The starting design is a 90-residue helical minibinder modelled against a YlbF family regulator from a Gemmatimonadota bacterium. All structures and outcomes described here are computed predictions, and none is a laboratory measurement.

Target sequence: MTRMIEMAKDLGKALAQTDEYQVLKRTVSNAEGDQEMQELRVELEALEAKIQDALKDGSEPETSLKESYEKAVGQLQSNPTYQRLVSAQANFDKVLLKINRTIQEGISEGAESRIILP

Starting design: SYRRQFLRRRARTIANELPLNGDEGRLLELRDLARRLMRAFARGASKEEILGAIRRFIEENRDNPKVVELAEIVYAYFKMKYEEEEEAAQ

A model of the two together, with the target as the first chain:
């Protein structure tokens, strides 16, 4: 196992300690326990399967199916637990983008050739 | 509008949540392709580059109807995205 792999694991452990990650974990847990979101997830999966079947046959989905789908998506987007999950995901994504930028800076610095210290 | 919501949700599922069973290797390849093409689209890649890449993937996987079905969703998603750009440019 290379030194880089161990450093990557250490980075992952540090990321897990960020406030952003802890909030994301909590919002995921809250979403898993939100009865409305779980019912909507099941409903959306069923509706998407029917839409997919219609489109595979070259058919337009029935108006009632289209309306049910739009309603379910709207209900999901209006759910406060869902909104908090989306926000938490966005905040953690910003942390990952900052880490990615820092990695790129390190690559640039390493590309300038250096004395390797024991 | 239902179609836009559907394609967006399905493409996101393919890129981020595709289940790992049966055809795990080919499904992972599709997931990684979808992620890469979403980034390329954001960077301004051409319609021909993105749709061509998906078409080649479909041809390479013709023997796997499940993979082809999902790849066609990704194709339809990007076709929709470019149509939106063309409409906005008018």
């Amino acid at each position: 196992m290379t030194r880089m792999i161990e450093m990557a694991k250490d980075l992952g452990k540090a990321l897990a300690q960020t406030d952003e990650y802890q909030v994301l974990k909590r919002t995921v847990s809250n979403a898993e326990g939100d009865q409305e979101m779980q019912e909507l997830r099941v409903e959306l999966e069923a509706l998407e399967a029917k839409i997919q079947d219609a489109l595979k046959d070259g058919s337009e989905p029935e108006t009632s199916l289209k309306e049910s789908y739009e309603k379910a998506v709207g209900q999901l987007q209006s759910n406060p637990t869902y909104q908090r999950l989306v926000s938490a995901q966005a905040n953690f994504d910003k942390v990952l983008l900052k880490i990615n930028r820092t990695i790129q800076e390190g690559i640039s610095e390493g590309a300038e050739s250096r004395i390797i210290l024991p | 509008s239902y179609r836009r919501q559907f394609l967006r949700r399905r493409a996101r599922t393919i890129a981020n949540e595709l289940p790992l069973n049966g055809d795990e290797g080919r499904l992972l390849e599709l997931r990684d392709l979808a992620r890469r093409l979403m980034r390329a689209f954001a960077r301004g890649a051409s319609k021909e580059e993105i749709l061509g890449a998906i078409r080649r993937f479909i041809e390479e996987n013709r023997d796997n109807p499940k993979v082809v079905e999902l790849a066609e969703i990704v194709y339809a998603y990007f076709k929709m995205k470019y149509e939106e750009e063309e409409e906005a440019a008018q």

The binder rests on the target mainly through helix 1. Its Tyr2 lies against target Ile51, Pro61, Lys66 and Glu70, and its Phe6 against target Glu48, Ile51, Gln52, Leu55 and Tyr69. Binder Gln5 meets target Val73, while binder Arg9 and Arg10 both reach target Glu48. From binder helix 4, Glu69 and Ile73 contact target Gln52. Each mutant is made from, and compared with, the working design, meaning the best design so far. Mutations always refer to the binder.

## Mutant 1: R10M

R10M leaves predicted binding about the same and is not kept. Like the arginine it replaces, Met10 lies against target Glu48, which suggests that this contact does not depend on a positive charge.

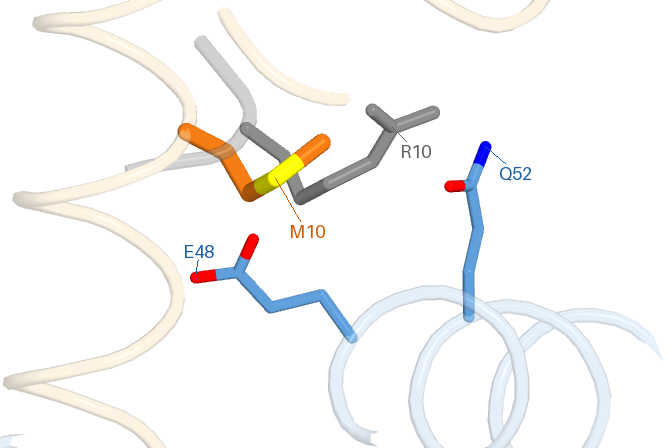
R10M beside target Glu48 and Gln52, with the old side chain in gray, the new one in orange and target residues in blue. Dashes in these pictures mark polar contacts in a single prediction; the text counts only contacts that most of the models share.

## Mutant 2: Q5N+E69F

Q5N+E69F is predicted to bind worse and is dropped. The shorter Asn5 still touches target Val73 and adds hydrogen bonds to target Tyr69 (through backbone) and Glu70. Binder Phe69 rests on target Gln52 and Lys56 but gives up the glutamate's hydrogen bond to the former and salt bridge to the latter. Either mutation could be responsible.

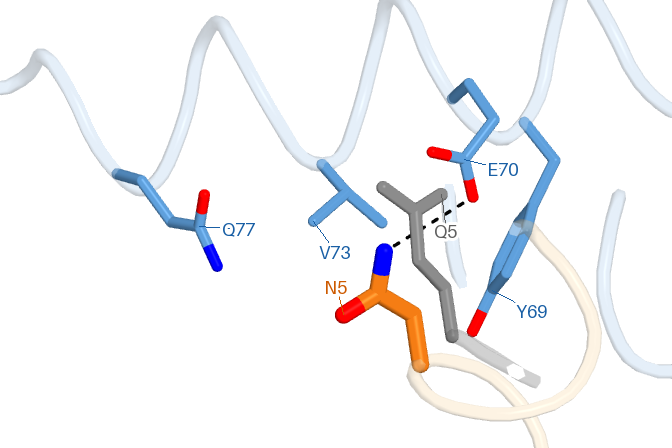
Q5N with target Tyr69, Glu70, Val73 and Gln77.

## Mutant 3: R43M+K79E

R43M+K79E outperforms the starting design in silico and becomes the working design. On binder helix 2, Arg43 has no lasting target contact, whereas Met43 grazes target Asn100 and Gln104. Position 79, on helix 4, stays out of the interface. Elsewhere, binder Arg10 gains a hydrogen bond to target Gln52, and binder Ala42 meets target Leu97. Helix 2 may be settling closer, but neither mutation can be credited alone.

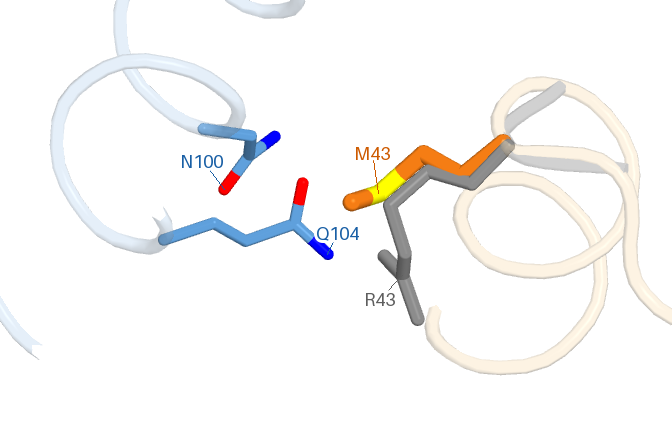
R43M near target Asn100 and Gln104, with the old binder superposed on the new pose.

## Mutant 4: Y2W+R10M+E69Q

Y2W+R10M+E69Q is roughly neutral in silico and is not adopted. Trp2 preserves the tyrosine's packing but lacks its hydrogen bond to target Glu60. Met10 lies along target Glu48 and Gln52 without the arginine's hydrogen bond. Binder Gln69 stays against target Lys56 and bonds to the backbone of target Gln52, while binder Ala42 leaves target Leu97. Position 2 appears to accept a larger aromatic ring.

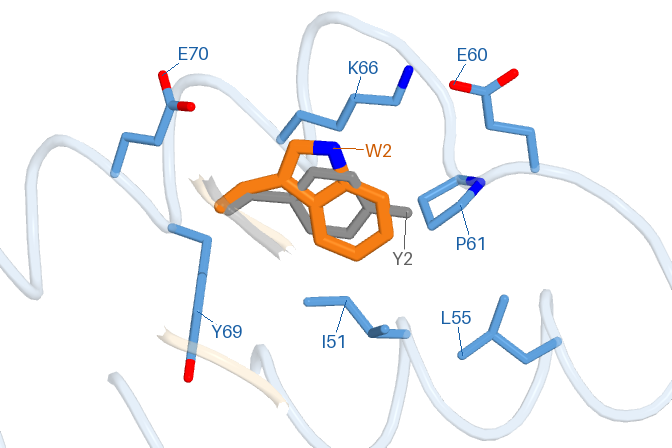
Y2W among target Ile51, Leu55, Glu60, Pro61, Lys66, Tyr69 and Glu70.

## Mutant 5: Y2K+R9L+R39Y

Y2K+R9L+R39Y gives a large predicted loss and is discarded. The binder can no longer be placed reliably, so its new contacts are unknown. The mutations remove the Tyr2 ring, the Arg9 salt bridge to target Glu48, and an arginine that only brushes target Asn100. The helix 1 changes seem the likelier causes.

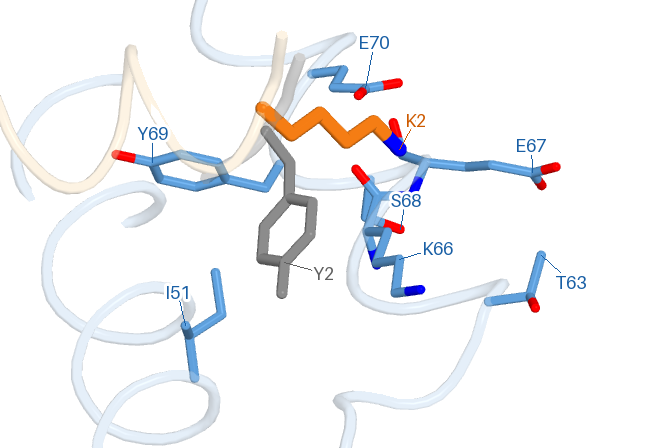
Y2K superposed on the earlier pose, near target Ile51, Lys66, Tyr69 and Glu70.

## Mutant 6: R10M

R10M, now alongside Met43 and Glu79, again makes no appreciable predicted difference, so Arg10 stays. Methionine keeps the contact with target Glu48 and loses the hydrogen bond to target Gln52. Binder Glu69 gains a salt bridge to target Lys56, which may compensate.

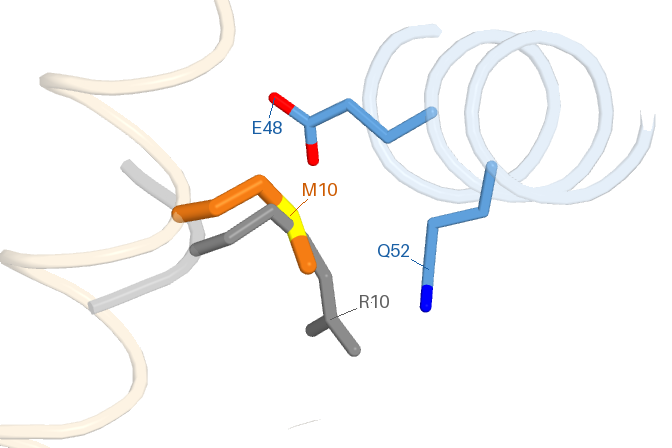
R10M with target Glu48 and Gln52.

## Mutant 7: Y2Q

Y2Q is predicted to bind far worse, with no dependable binding geometry, and is rejected. This mutant isolates binder position 2. Glutamine can form hydrogen bonds, but probably cannot replace the broad ring that tyrosine lays against target Ile51, Pro61, Lys66 and Glu70.

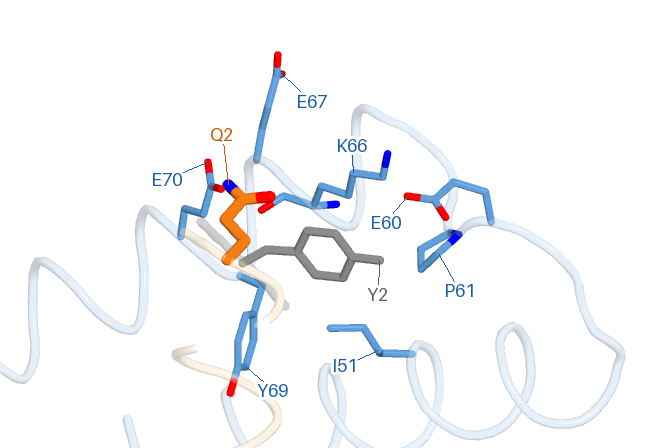
Y2Q overlaid on the earlier pose, near target Ile51, Glu60, Pro61, Lys66 and Glu70.

## Mutant 8: Y2E+Q5M+R10E

Y2E+Q5M+R10E underperforms severely in silico and is set aside. Its placement is uncertain, including whether Met5 still meets target Val73. Losing the Tyr2 ring could suffice, and the new glutamates may also be repelled by target Glu70 and Glu48.

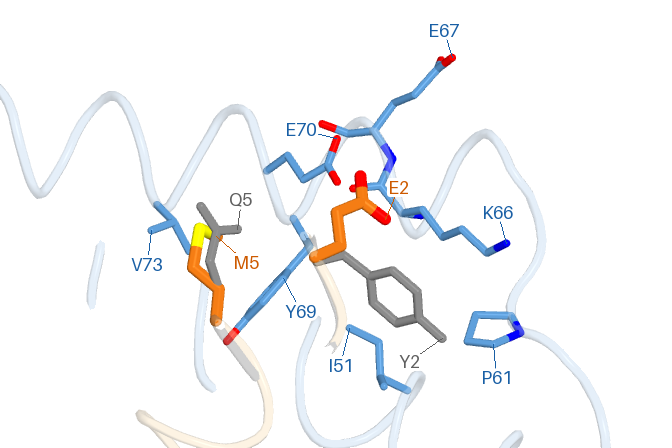
Y2E+Q5M overlaid on the earlier pose, near target Ile51, Pro61, Glu70 and Val73.

## Mutant 9: Q5R+M43R

With Q5R+M43R the predicted loss is large, and the working design stands. No trustworthy model of the complex emerges. Restoring Arg43 removes the methionine that grazes target Asn100 and Gln104, yet the starting design docks with arginine there. Suspicion therefore falls on the long, charged Arg5 beside target Val73, although it is not tested alone.

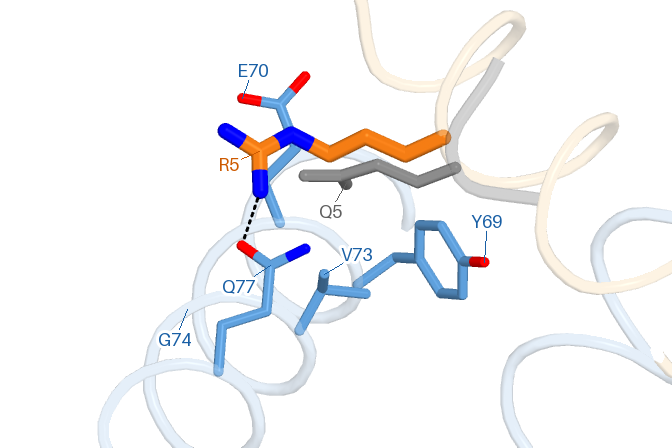
Q5R with target Tyr69, Glu70, Val73, Gly74 and Gln77.

## Mutant 10: R9P

R9P is predicted to bind much worse and is abandoned. Binder Arg9 lies against target Leu44 and pairs with target Glu48, whereas the mutant has no well-defined position on the target. Proline removes the charge and lacks the backbone amide hydrogen that helices use, so it may also distort helix 1.

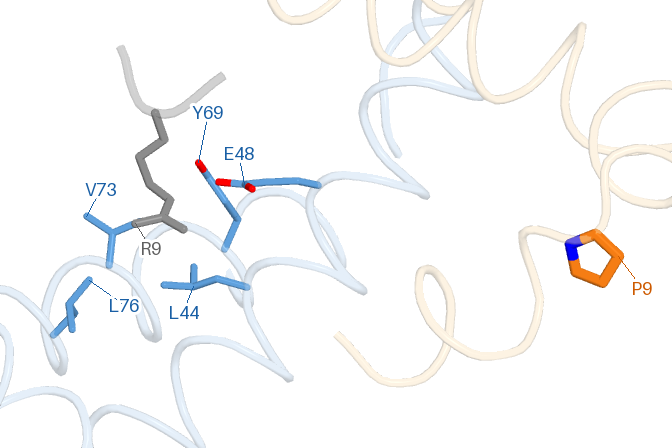
R9P superposed on the earlier pose, near target Leu44, Glu48, Tyr69, Val73 and Leu76.

## Mutant 11: E17Y

E17Y underperforms in silico and is not retained. Neither residue at this helix 1 position holds a target contact, yet the binder shifts. Its Tyr2 loses packing with target Ile51 and hydrogen bonds to target Glu60 and Glu70. Binder Arg9, Arg10 and Arg35 gain salt bridges to target Glu70, Glu48 and Asp93, respectively, apparently without making up the difference. The contacts do not explain the shift itself.

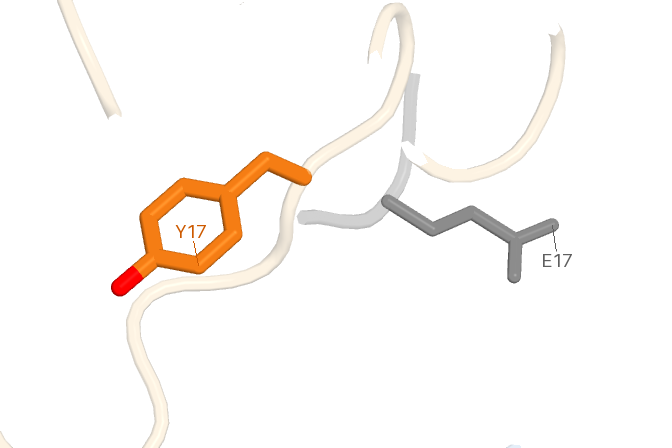
E17Y with the old binder superposed on the new pose and no target residue close enough to draw.

## Mutant 12: F6Y+R9Q+R10M

F6Y+R9Q+R10M brings a steep predicted loss, cannot be docked with confidence, and is dropped. Tyr6 adds a hydroxyl to a ring that sits against nonpolar target Ile51 and Leu55, and Gln9 cannot form the salt bridge to target Glu48. Since R10M alone is neutral, one or both of these probably account for the loss.

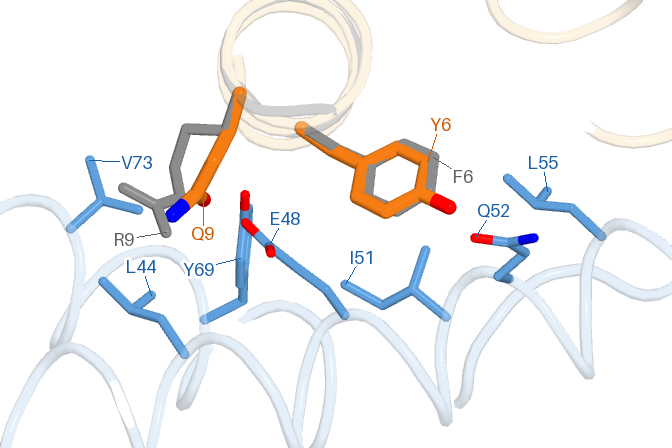
F6Y+R9Q overlaid on the earlier pose, near target Leu44, Glu48, Ile51, Leu55 and Tyr69.

## Mutant 13: R10H+R39L+E69R

R10H+R39L+E69R underperforms by a wide margin in silico and is discarded. Its modelled position is too uncertain to assign contacts. Binder Arg69 may be repelled by target Lys56, and His10 may not reach target Glu48 and Gln52 as arginine does. The effect of Leu39, near target Asn100, cannot be separated from these.

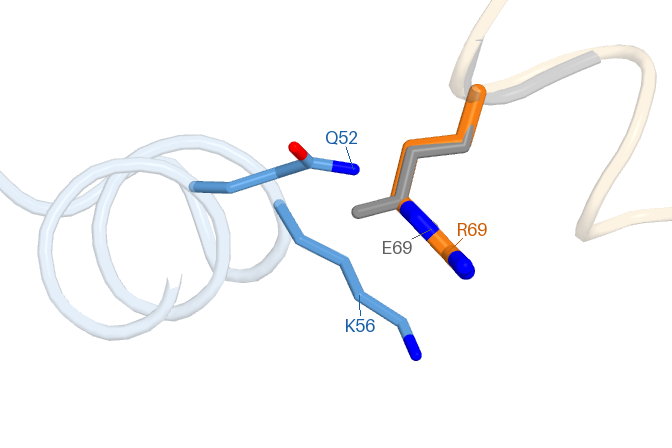
E69R superposed on the earlier pose, beside target Gln52 and Lys56.

## Mutant 14: R39M

R39M yields a predicted gain and joins the working design. Where Arg39 only skims target Asn100, Met39 settles against target Leu96, Leu97 and Asn100. Binder Met43 also closes on target Asn100, although binder Ala42 loses target Leu97. A flexible, uncharged side chain plausibly suits these leucines better than arginine does.

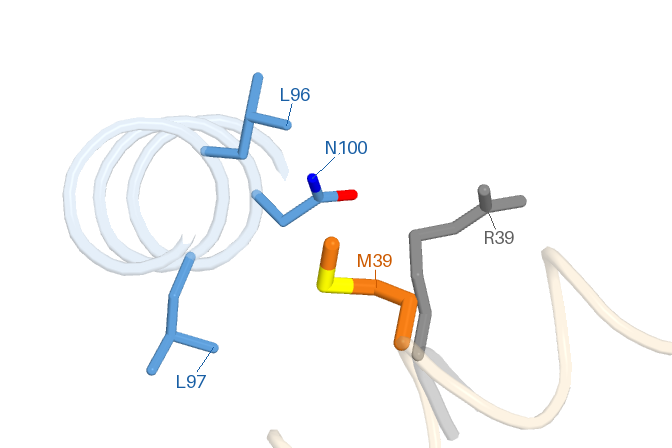
R39M with target Leu96, Leu97 and Asn100.

## Mutant 15: Q5F+M39R+E79K

Q5F+M39R+E79K is predicted to bind far worse and is rejected. Phe5 touches target Val73 as glutamine does, and binder position 79 remains out of contact. Arg39 gives up target Leu96 and Leu97, and binder Met43 loses its packing on target Asn100. Undoing the helix 2 contacts likely contributes, though the other mutations may add to the loss.

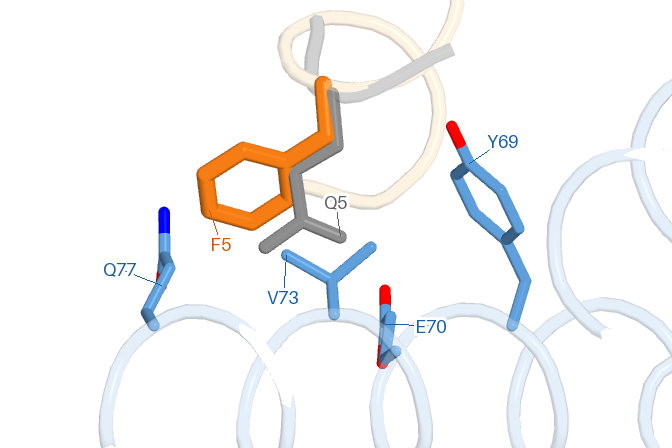
Q5F with target Tyr69, Glu70, Val73 and Gln77.

## Mutant 16: Y2W+R10M+E69F

Y2W+R10M+E69F outperforms the working design in silico and replaces it. Trp2 keeps the tyrosine's packing and backbone hydrogen bond to target Glu70, but not its bond to target Glu60. Binder Met10 and Phe69 lose hydrogen bonds to target Gln52 while lying against it, and Phe69 also reaches target Leu55 and Lys56. This broader nonpolar contact may explain the gain. However, the neutral mutant 4 differs at both positions 39 and 69, and E69F is part of a loss in mutant 2, so the credit cannot go to Phe69 alone.

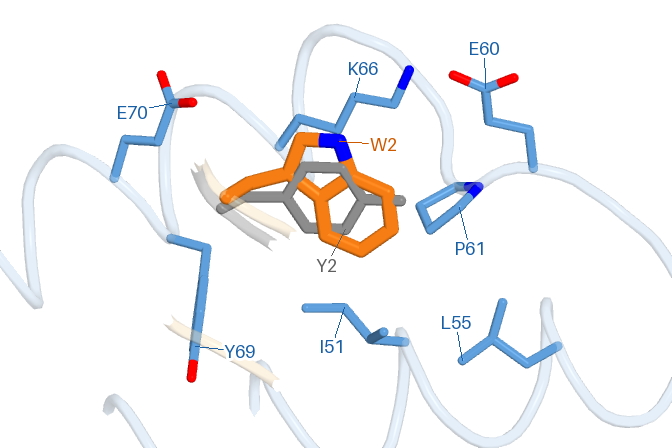
Y2W surrounded by target Ile51, Leu55, Glu60, Pro61, Lys66, Tyr69 and Glu70.

## The resulting design

The best design is mutant 16, which carries Y2W+R10M+R39M+R43M+E69F+K79E relative to the start. It is predicted to bind far better than the starting design, and its interface is modelled with confidence.

Final design: SWRRQFLRRMARTIANELPLNGDEGRLLELRDLARRLMMAFAMGASKEEILGAIRRFIEENRDNPKVVFLAEIVYAYFEMKYEEEEEAAQ

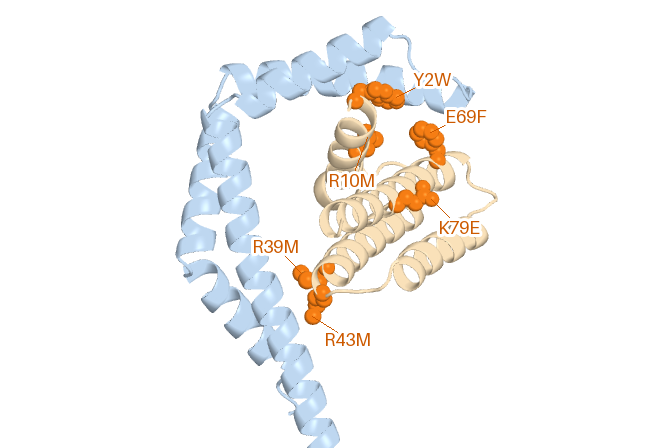
The whole final complex, with the target in pale blue, the binder in pale orange and side chains that differ from the start as orange spheres.

## What the predictions favor

On binder helix 1, the predictions favor tyrosine or tryptophan at position 2, against target Ile51 and Pro61. They also support keeping Phe6 against target Ile51, Leu55 and Tyr69, Arg9 paired with target Glu48, and Gln5 on target Val73, although that evidence comes from combined mutations or proline. Position 10 accepts arginine or methionine about equally.

On binder helix 2, they favor methionine at position 39, against target Leu96 and Leu97, the only gain traced to a single mutation. Met43 extends this patch over target Leu97, Asn100, Arg101 and Gln104. On helix 4, Phe69 covers target Gln52, Leu55 and Lys56 and is favored in the company of Trp2, Met10 and Met39.

The predictions argue against a nonaromatic polar or charged residue at binder position 2, proline at position 9 and a return to arginine at position 39. More tentatively, they disfavor arginine at positions 5 and 69. Added hydrogen bonds or salt bridges do not by themselves signal a predicted gain, so the better-supported course is to preserve the aromatic contacts of helix 1 and extend nonpolar packing from the other helices.